The target is a Cro/CI family transcriptional regulator from Clostridium, possibly a single domain of it. Its site is a largely helical patch of hydrophobic side chains, bordered by charged residues and loops. The binder is a 122-residue nanobody.

Target sequence: MLKNKRLKLNLSIEELSIKLNIKEDYLRKLEDYPNTCDPDINLIIKLSKALKLNPVKVFLFFVEHIKKQDK

Starting nanobody: QVQLVETGGGLVQPGGSLRLSCTASGYTYGTYVSNWVRQAPGKGLEWLSGILDINGVIYYVDSVKGRFTISRDNAKNTLYLQMNSLQPDDTAVYFCARVEIRTRGSRWRIYWGQGTQVTVSS

Predicted structure:
């Protein structure tokens, strides 16, 4: 979801990583291995603004790894 | 320790309405997203809607948008889901979930309710 939206906006990894003030490798991890990431609220808001997404939708992209534990 | 209790489930005819409630206790400081999630028989979890606590921004998945309304009453520490135009494929156990978005170096934490059954059948 995040990678496809970035590509649709014609943003490179370099361009988006600068907008987010994060390392390029971390941005690749956010896009490719979201189940290994727990971004803080500031990064979620920055992602939502840079990718023109609802911040709760961005949140939902990441929360799926947490549900692997039984209730 | 955060505890969540859902109420309001039951049996309803197609086209009917139900209102679910989720009352939280044991609240701790932090940034939360408050969510409704459902699990249909034999299916995985479907995250339907959420409210981001700090700014009140709401999201709905397309399957419920226009039919379901999430809201909250902060004085009662209660999250609501108004479900209208219910159809048989809305049959599921409905859970409230509060997710604490941790700052710096901490894993996110999910608090789940026990769930409430909603059955839509003629």

All structures and binding effects here are computed, with none tested experimentally. Numbering is sequential along each chain and follows no antibody scheme. Each round makes substitutions in the reference, the best nanobody so far.

## Round 1: CDR2

With p.Gly50Arg and p.Tyr59Asp, predicted binding gets much worse. In the reference, Gly50 grazes target Val56, while Tyr59 lies against target Asn54, Val56, Lys57 and Leu60. The variant cannot be placed reliably. Crowding by arginine and loss of the aromatic ring are both plausible causes.

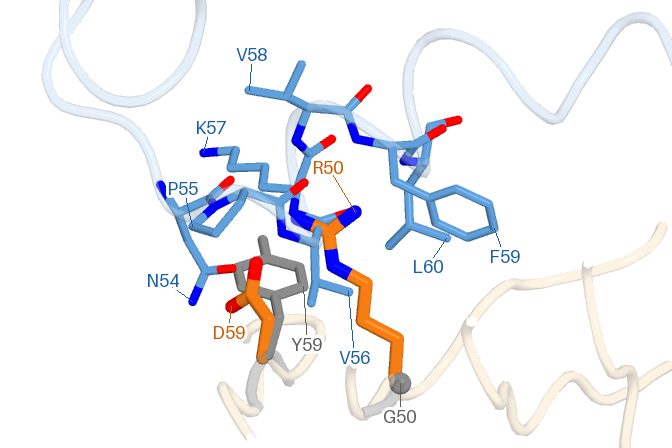
Substitutions p.Gly50Arg and p.Tyr59Asp are overlaid on the reference pose, with old side chains gray, new ones orange and target residues Asn54 to Leu60 blue. Dashes in these pictures mark polar contacts in a single prediction; a bond that most other predictions lack is treated as absent in the text.

## Round 2: CDR3

Modelled binding with p.Arg104Ser and p.Ile110Tyr improves. Arg104 has no stable contact, whereas Ser104 brushes target Asp40. Ile110 rests on target Ile66, and the larger tyrosine lightly reaches both target Val63 and Ile66. Such faint contacts explain little of the gain. Both substitutions enter the reference.

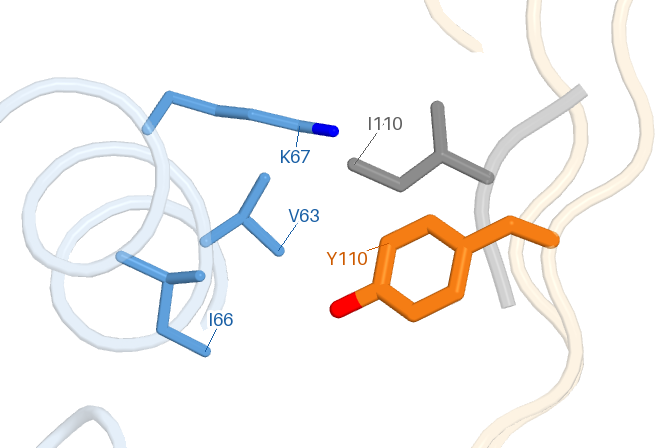
Substitution p.Ile110Tyr appears beside target Val63, Ile66 and Lys67.

## Round 3: CDR2 and CDR3

Think of p.Ile58Glu with p.Ile101Phe as a large downgrade to predicted binding. Ile58 makes a backbone hydrogen bond to target Asn54, and Ile101 nestles among target Asp40, Ile41, Ile44 and Phe59. No dependable pose emerges. A rigid ring may fit poorly at 101, though the glutamate could also contribute.

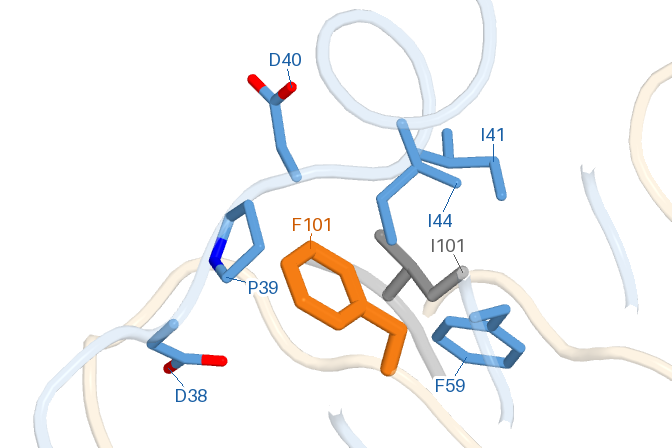
Substitution p.Ile101Phe appears with target Asp40, Ile41, Ile44 and Phe59.

## Round 4: CDR3

The p.Tyr110Ile substitution sharply reduces predicted affinity. Isoleucine settles back onto target Ile66 without tyrosine's light contact with target Val63, and binder Trp112 picks up target Lys68. This reversal isolates position 110 and supports a contribution from tyrosine in round 2, perhaps through its longer reach.

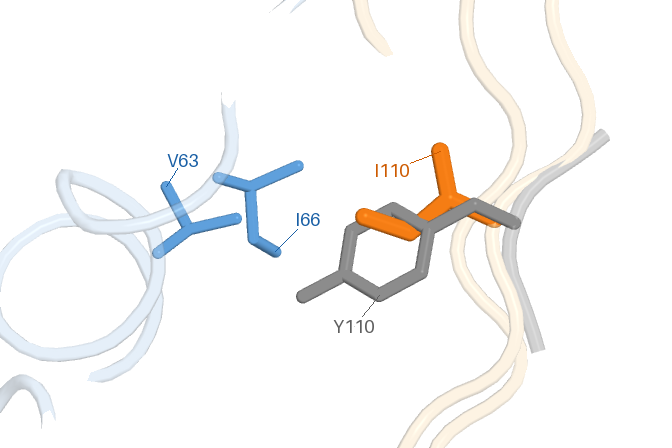
Substitution p.Tyr110Ile is drawn beside target Val63 and Ile66.

## Round 5: CDR3

When it comes to p.Val99Trp, computed binding gets much worse. Val99 sits against target Phe59, within the hydrophobic patch, and the variant has no trustworthy pose. Tryptophan is also hydrophobic, so its bulk is the likelier problem.

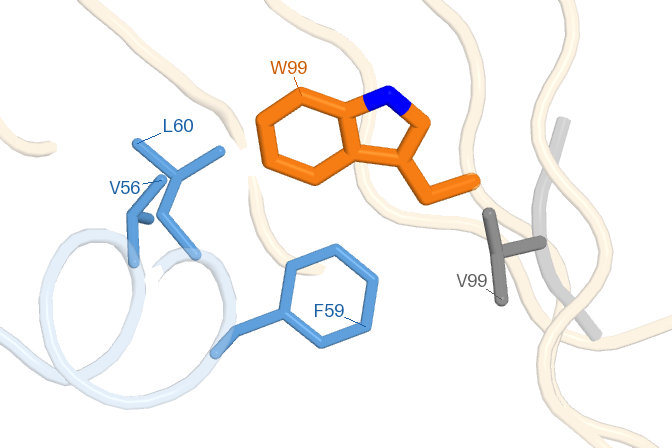
Substitution p.Val99Trp appears with target Val56, Phe59 and Leu60.

## Round 6: CDR2 and CDR3

Predicted binding with p.Tyr59Ser and p.Trp108Phe worsens greatly. Ser59 hydrogen-bonds to target Lys57 but gives up tyrosine's contacts with target Asn54 and Leu60. Trp108 spans target Asp38, Pro39, Ile44, Phe59, Phe62 and Val63, hydrogen-bonding to the first two. Phenylalanine, smaller and lacking the ring NH donor, keeps only target Phe62 and Val63. The pose shifts, and either substitution could be responsible.

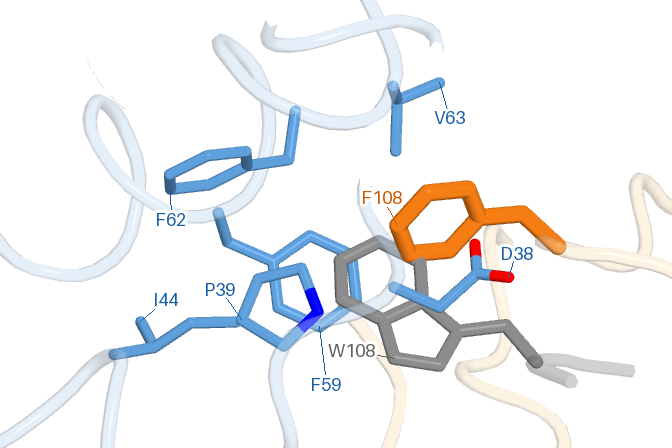
Substitution p.Trp108Phe is shown with target Asp38, Pro39, Phe62 and Val63.

## Round 7: CDR2 and CDR3

Together, p.Leu52Arg and p.Arg107Ser are a major downgrade to modelled binding. Leu52 contacts target Ile41 and Pro55, while Arg107 forms a salt bridge with target Asp38. The variant's placement is uncertain. Putting charge against a nonpolar surface may hurt, as may removing the ion pair.

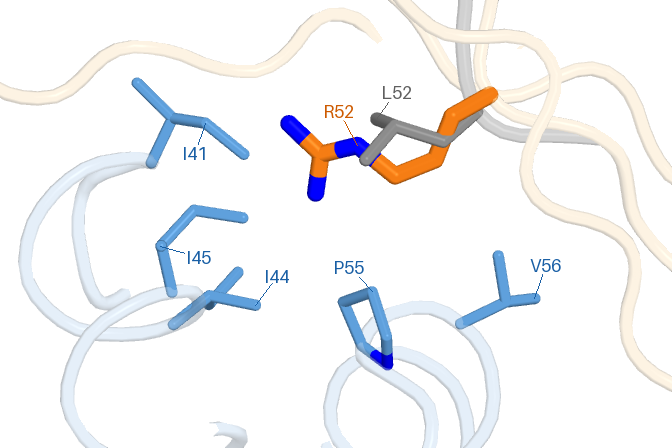
Substitution p.Leu52Arg is overlaid on the reference pose near target Ile41 and Pro55.

## Round 8: CDR1 and CDR3

The p.Val33Leu and p.Tyr110Thr substitutions strongly reduce expected affinity. Leu33 retains target Phe59 and adds target Val56, but Thr110 loses tyrosine's light contacts. Binder Thr31, Leu52 and Ile101 also part from target Ile41, Pro55 and Asp40, respectively. The result agrees with round 4, although leucine may disturb its neighbours too.

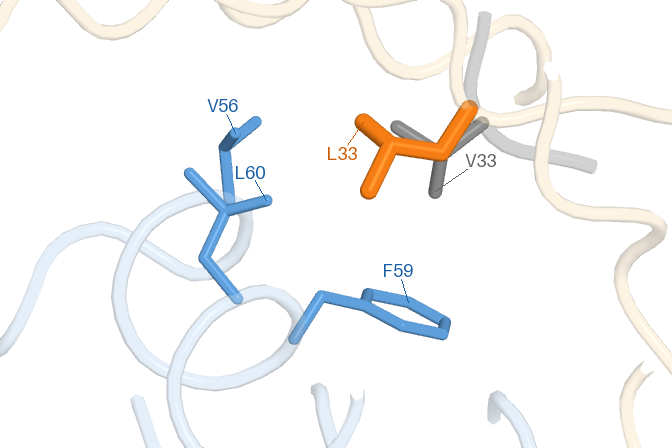
Substitution p.Val33Leu appears with target Val56, Phe59 and Leu60.

## Round 9: CDR2 and CDR3

With p.Ile58Leu and p.Arg102Tyr, predicted binding gets far worse. In the reference, Ile58 has its backbone bond to target Asn54, and Arg102 only skims target Asp40. The variant yields no reliable pose, and these modest contacts do not explain why.

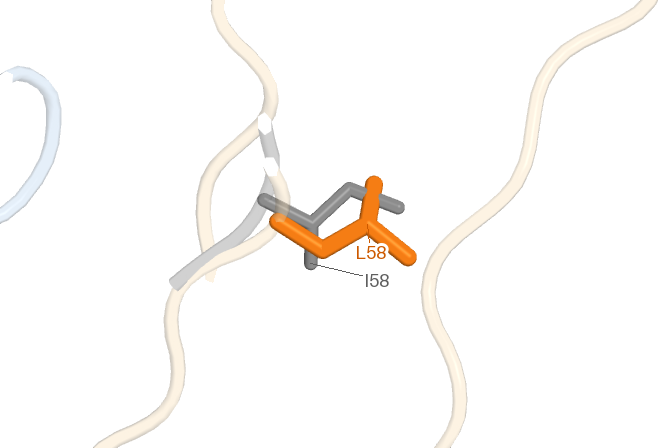
Substitution p.Ile58Leu is overlaid on the reference pose, with no target residue near enough to draw.

## Round 10: CDR2

Computed binding with p.Leu52Asn and p.Ile54Leu worsens sharply. Both original side chains lean on target Ile41, and Leu52 also meets target Pro55. The new pose is uncertain. A polar amide at 52, altered branching at 54, or both may disrupt this hydrophobic cluster.

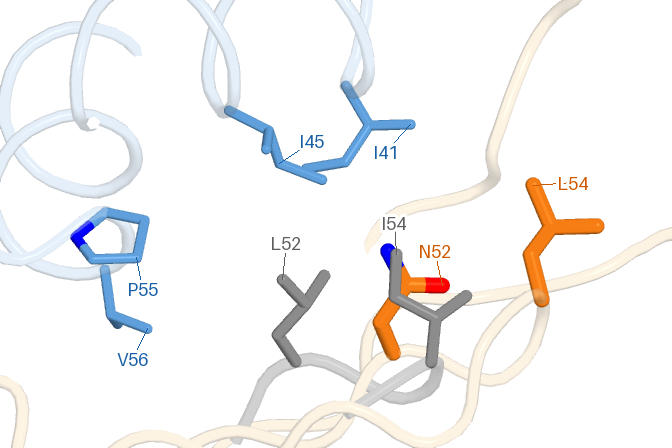
Substitutions p.Leu52Asn and p.Ile54Leu appear near target Ile41 and Pro55.

## Round 11: CDR2 and CDR3

Think of p.Val57Ile with p.Trp108Leu as a steep downgrade to predicted binding. Ile57 keeps valine's contact with target Pro55, whereas Leu108 merely grazes target Asp38, losing tryptophan's broad packing and hydrogen bonds. That loss is the likelier cause. New contacts, including a salt bridge from binder Arg102 to target Asp38, do not compensate.

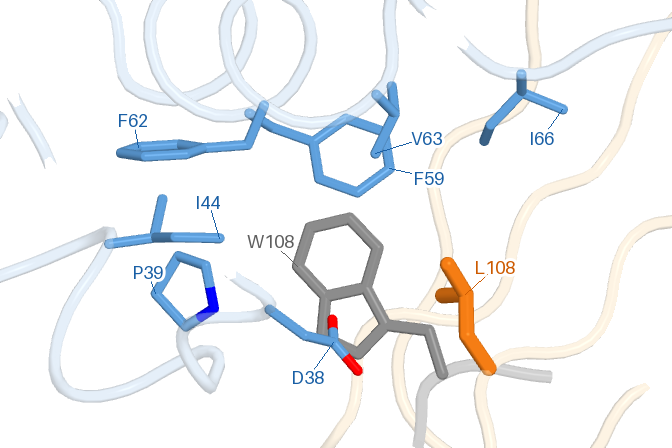
Substitution p.Trp108Leu is drawn with target Asp38, Pro39, Phe59 and Phe62.

## Round 12: CDR1 and CDR2

The p.Val33Ile and p.Val57Ser substitutions greatly reduce modelled affinity. The valines rest on target Phe59 and Pro55, respectively, and the variant cannot be positioned with confidence. Extra bulk at 33 or a polar hydroxyl at 57 could spoil these nonpolar contacts.

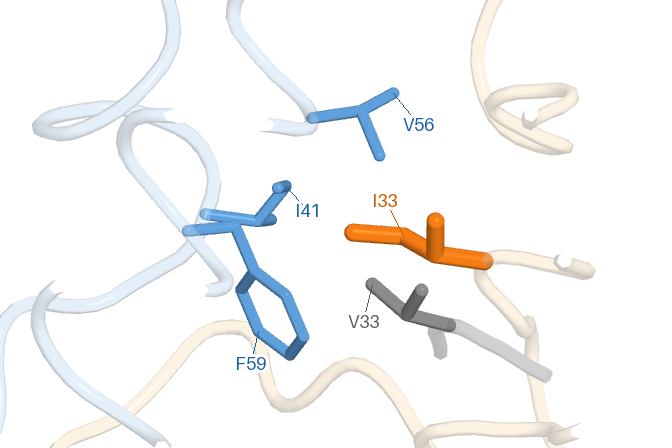
Substitution p.Val33Ile appears with target Ile41, Val56 and Phe59.

## Round 13: CDR2

When it comes to p.Gly50Val, predicted binding gets much worse. Glycine scarcely reaches target Val56, while valine presses against target Val56 and Phe59. However, binder Ile58 and Tyr59 both lose target Asn54, and binder Ile101 loses target Ile44. The added side chain seems to act as a wedge, gaining local contact at its neighbours' expense.

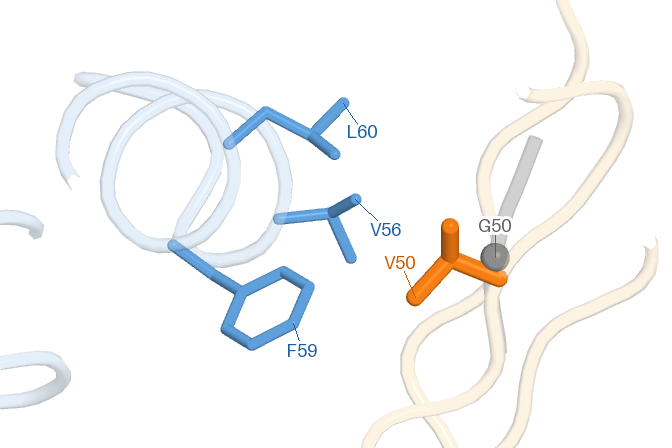
Substitution p.Gly50Val is shown with target Val56, Phe59 and Leu60.

## Round 14: CDR3

Predicted binding with p.Arg102Gly improves. Arginine brushes target Asp40, and glycine brushes target Asp40 and Ile41, too small a change to explain the gain. Glycine's backbone freedom may help neighbouring binder Ile101 settle. Gly102 joins the reference.

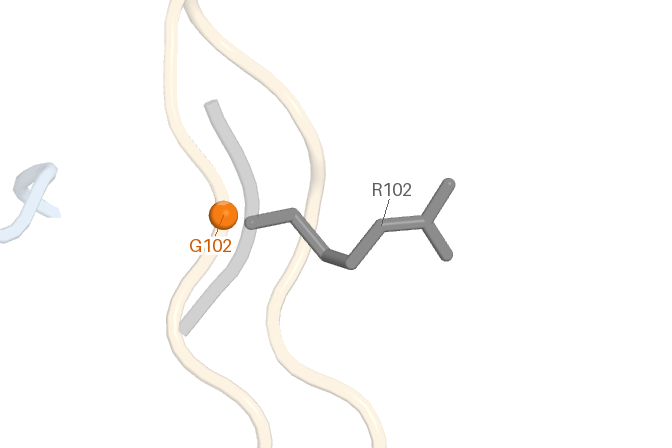
Substitution p.Arg102Gly is shown with no target residue within drawing distance.

## Round 15: CDR2

Pairing p.Leu52Tyr with p.Val57Ser is a large downgrade to expected binding. Both original residues contact target Pro55, and Leu52 also covers target Ile41. No credible pose results. Every replacement of Leu52 has come with a second substitution, so its own importance remains an inference.

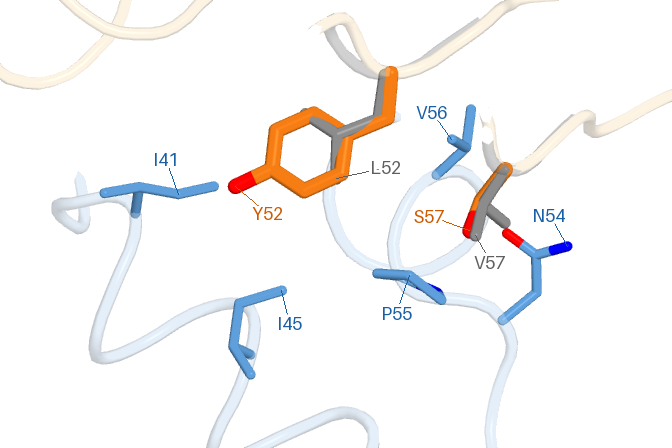
Substitutions p.Leu52Tyr and p.Val57Ser are overlaid on the reference pose near target Ile41, Asn54 and Pro55.

## Round 16: CDR2 and CDR3

The p.Asp53Asn and p.Thr103Glu substitutions enhance predicted affinity. Position 53 has no stable target contact before or after, and position 103 only skims target Asp40 in both designs. Binder Leu52 loses target Pro55. The contacts do not account for the improvement, and both substitutions carry forward.

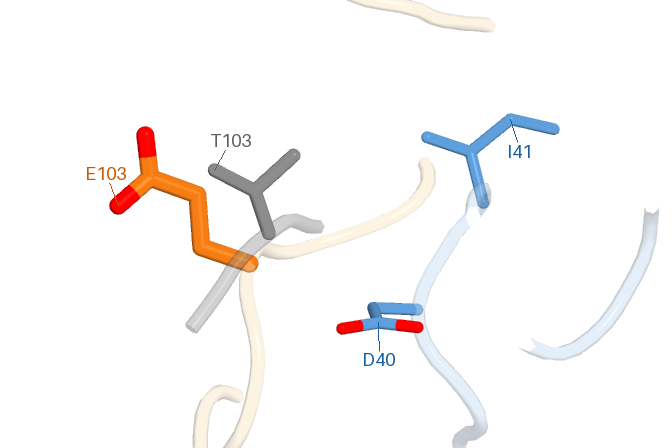
Substitution p.Thr103Glu appears beside target Asp40 and Ile41.

## Round 17: CDR1 and CDR3

With p.Asn35Phe and p.Trp108Lys, modelled binding gets worse. Phe35 keeps asparagine's contact with target Phe59 and adds target Val56 and Leu60. Lys108 forms a salt bridge with target Asp38 and retains target Val63, but loses target Pro39, Ile44, Phe59 and Phe62. The new contacts may partly offset the missing tryptophan, but the reference stands.

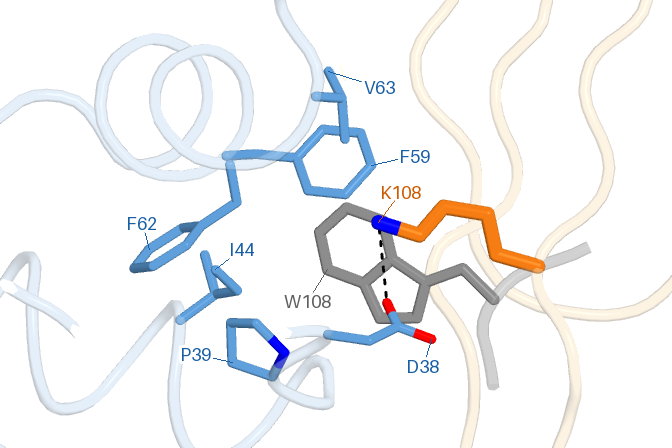
Substitution p.Trp108Lys is drawn with target Asp38, Pro39, Phe62 and Val63.

## Final design

The best design carries p.Asp53Asn, p.Arg102Gly, p.Thr103Glu, p.Arg104Ser and p.Ile110Tyr. It is predicted to bind far better than the start, with a confidently modelled interface.

Final sequence: QVQLVETGGGLVQPGGSLRLSCTASGYTYGTYVSNWVRQAPGKGLEWLSGILNINGVIYYVDSVKGRFTISRDNAKNTLYLQMNSLQPDDTAVYFCARVEIGESGSRWRYYWGQGTQVTVSS

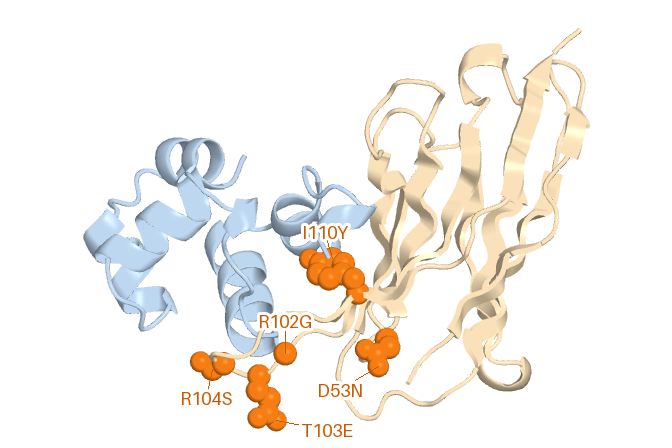
The final complex shows the target in pale blue and the binder in pale orange, with substituted side chains as orange spheres.

The predictions favor a closely fitted hydrophobic core. Binder Trp108 combines broad packing with hydrogen bonds to target Asp38 and Pro39, binder Ile101 bridges target Ile41, Ile44 and Phe59, and binder Tyr59 covers target Val56 and Leu60. Compact aliphatic side chains at binder positions 33, 52, 54, 57 and 99 fill in around them, while framework Trp47 meets target Leu60 and Val63.

The predicted gains lie at the edges, where single substitutions support binder Tyr110 over isoleucine and Gly102 over arginine. The models argue against added bulk at binder positions 50 and 99. Less certainly, because the evidence comes from paired substitutions, they also argue against replacing binder Trp108 or Tyr59 and against polar side chains at binder positions 52 and 57.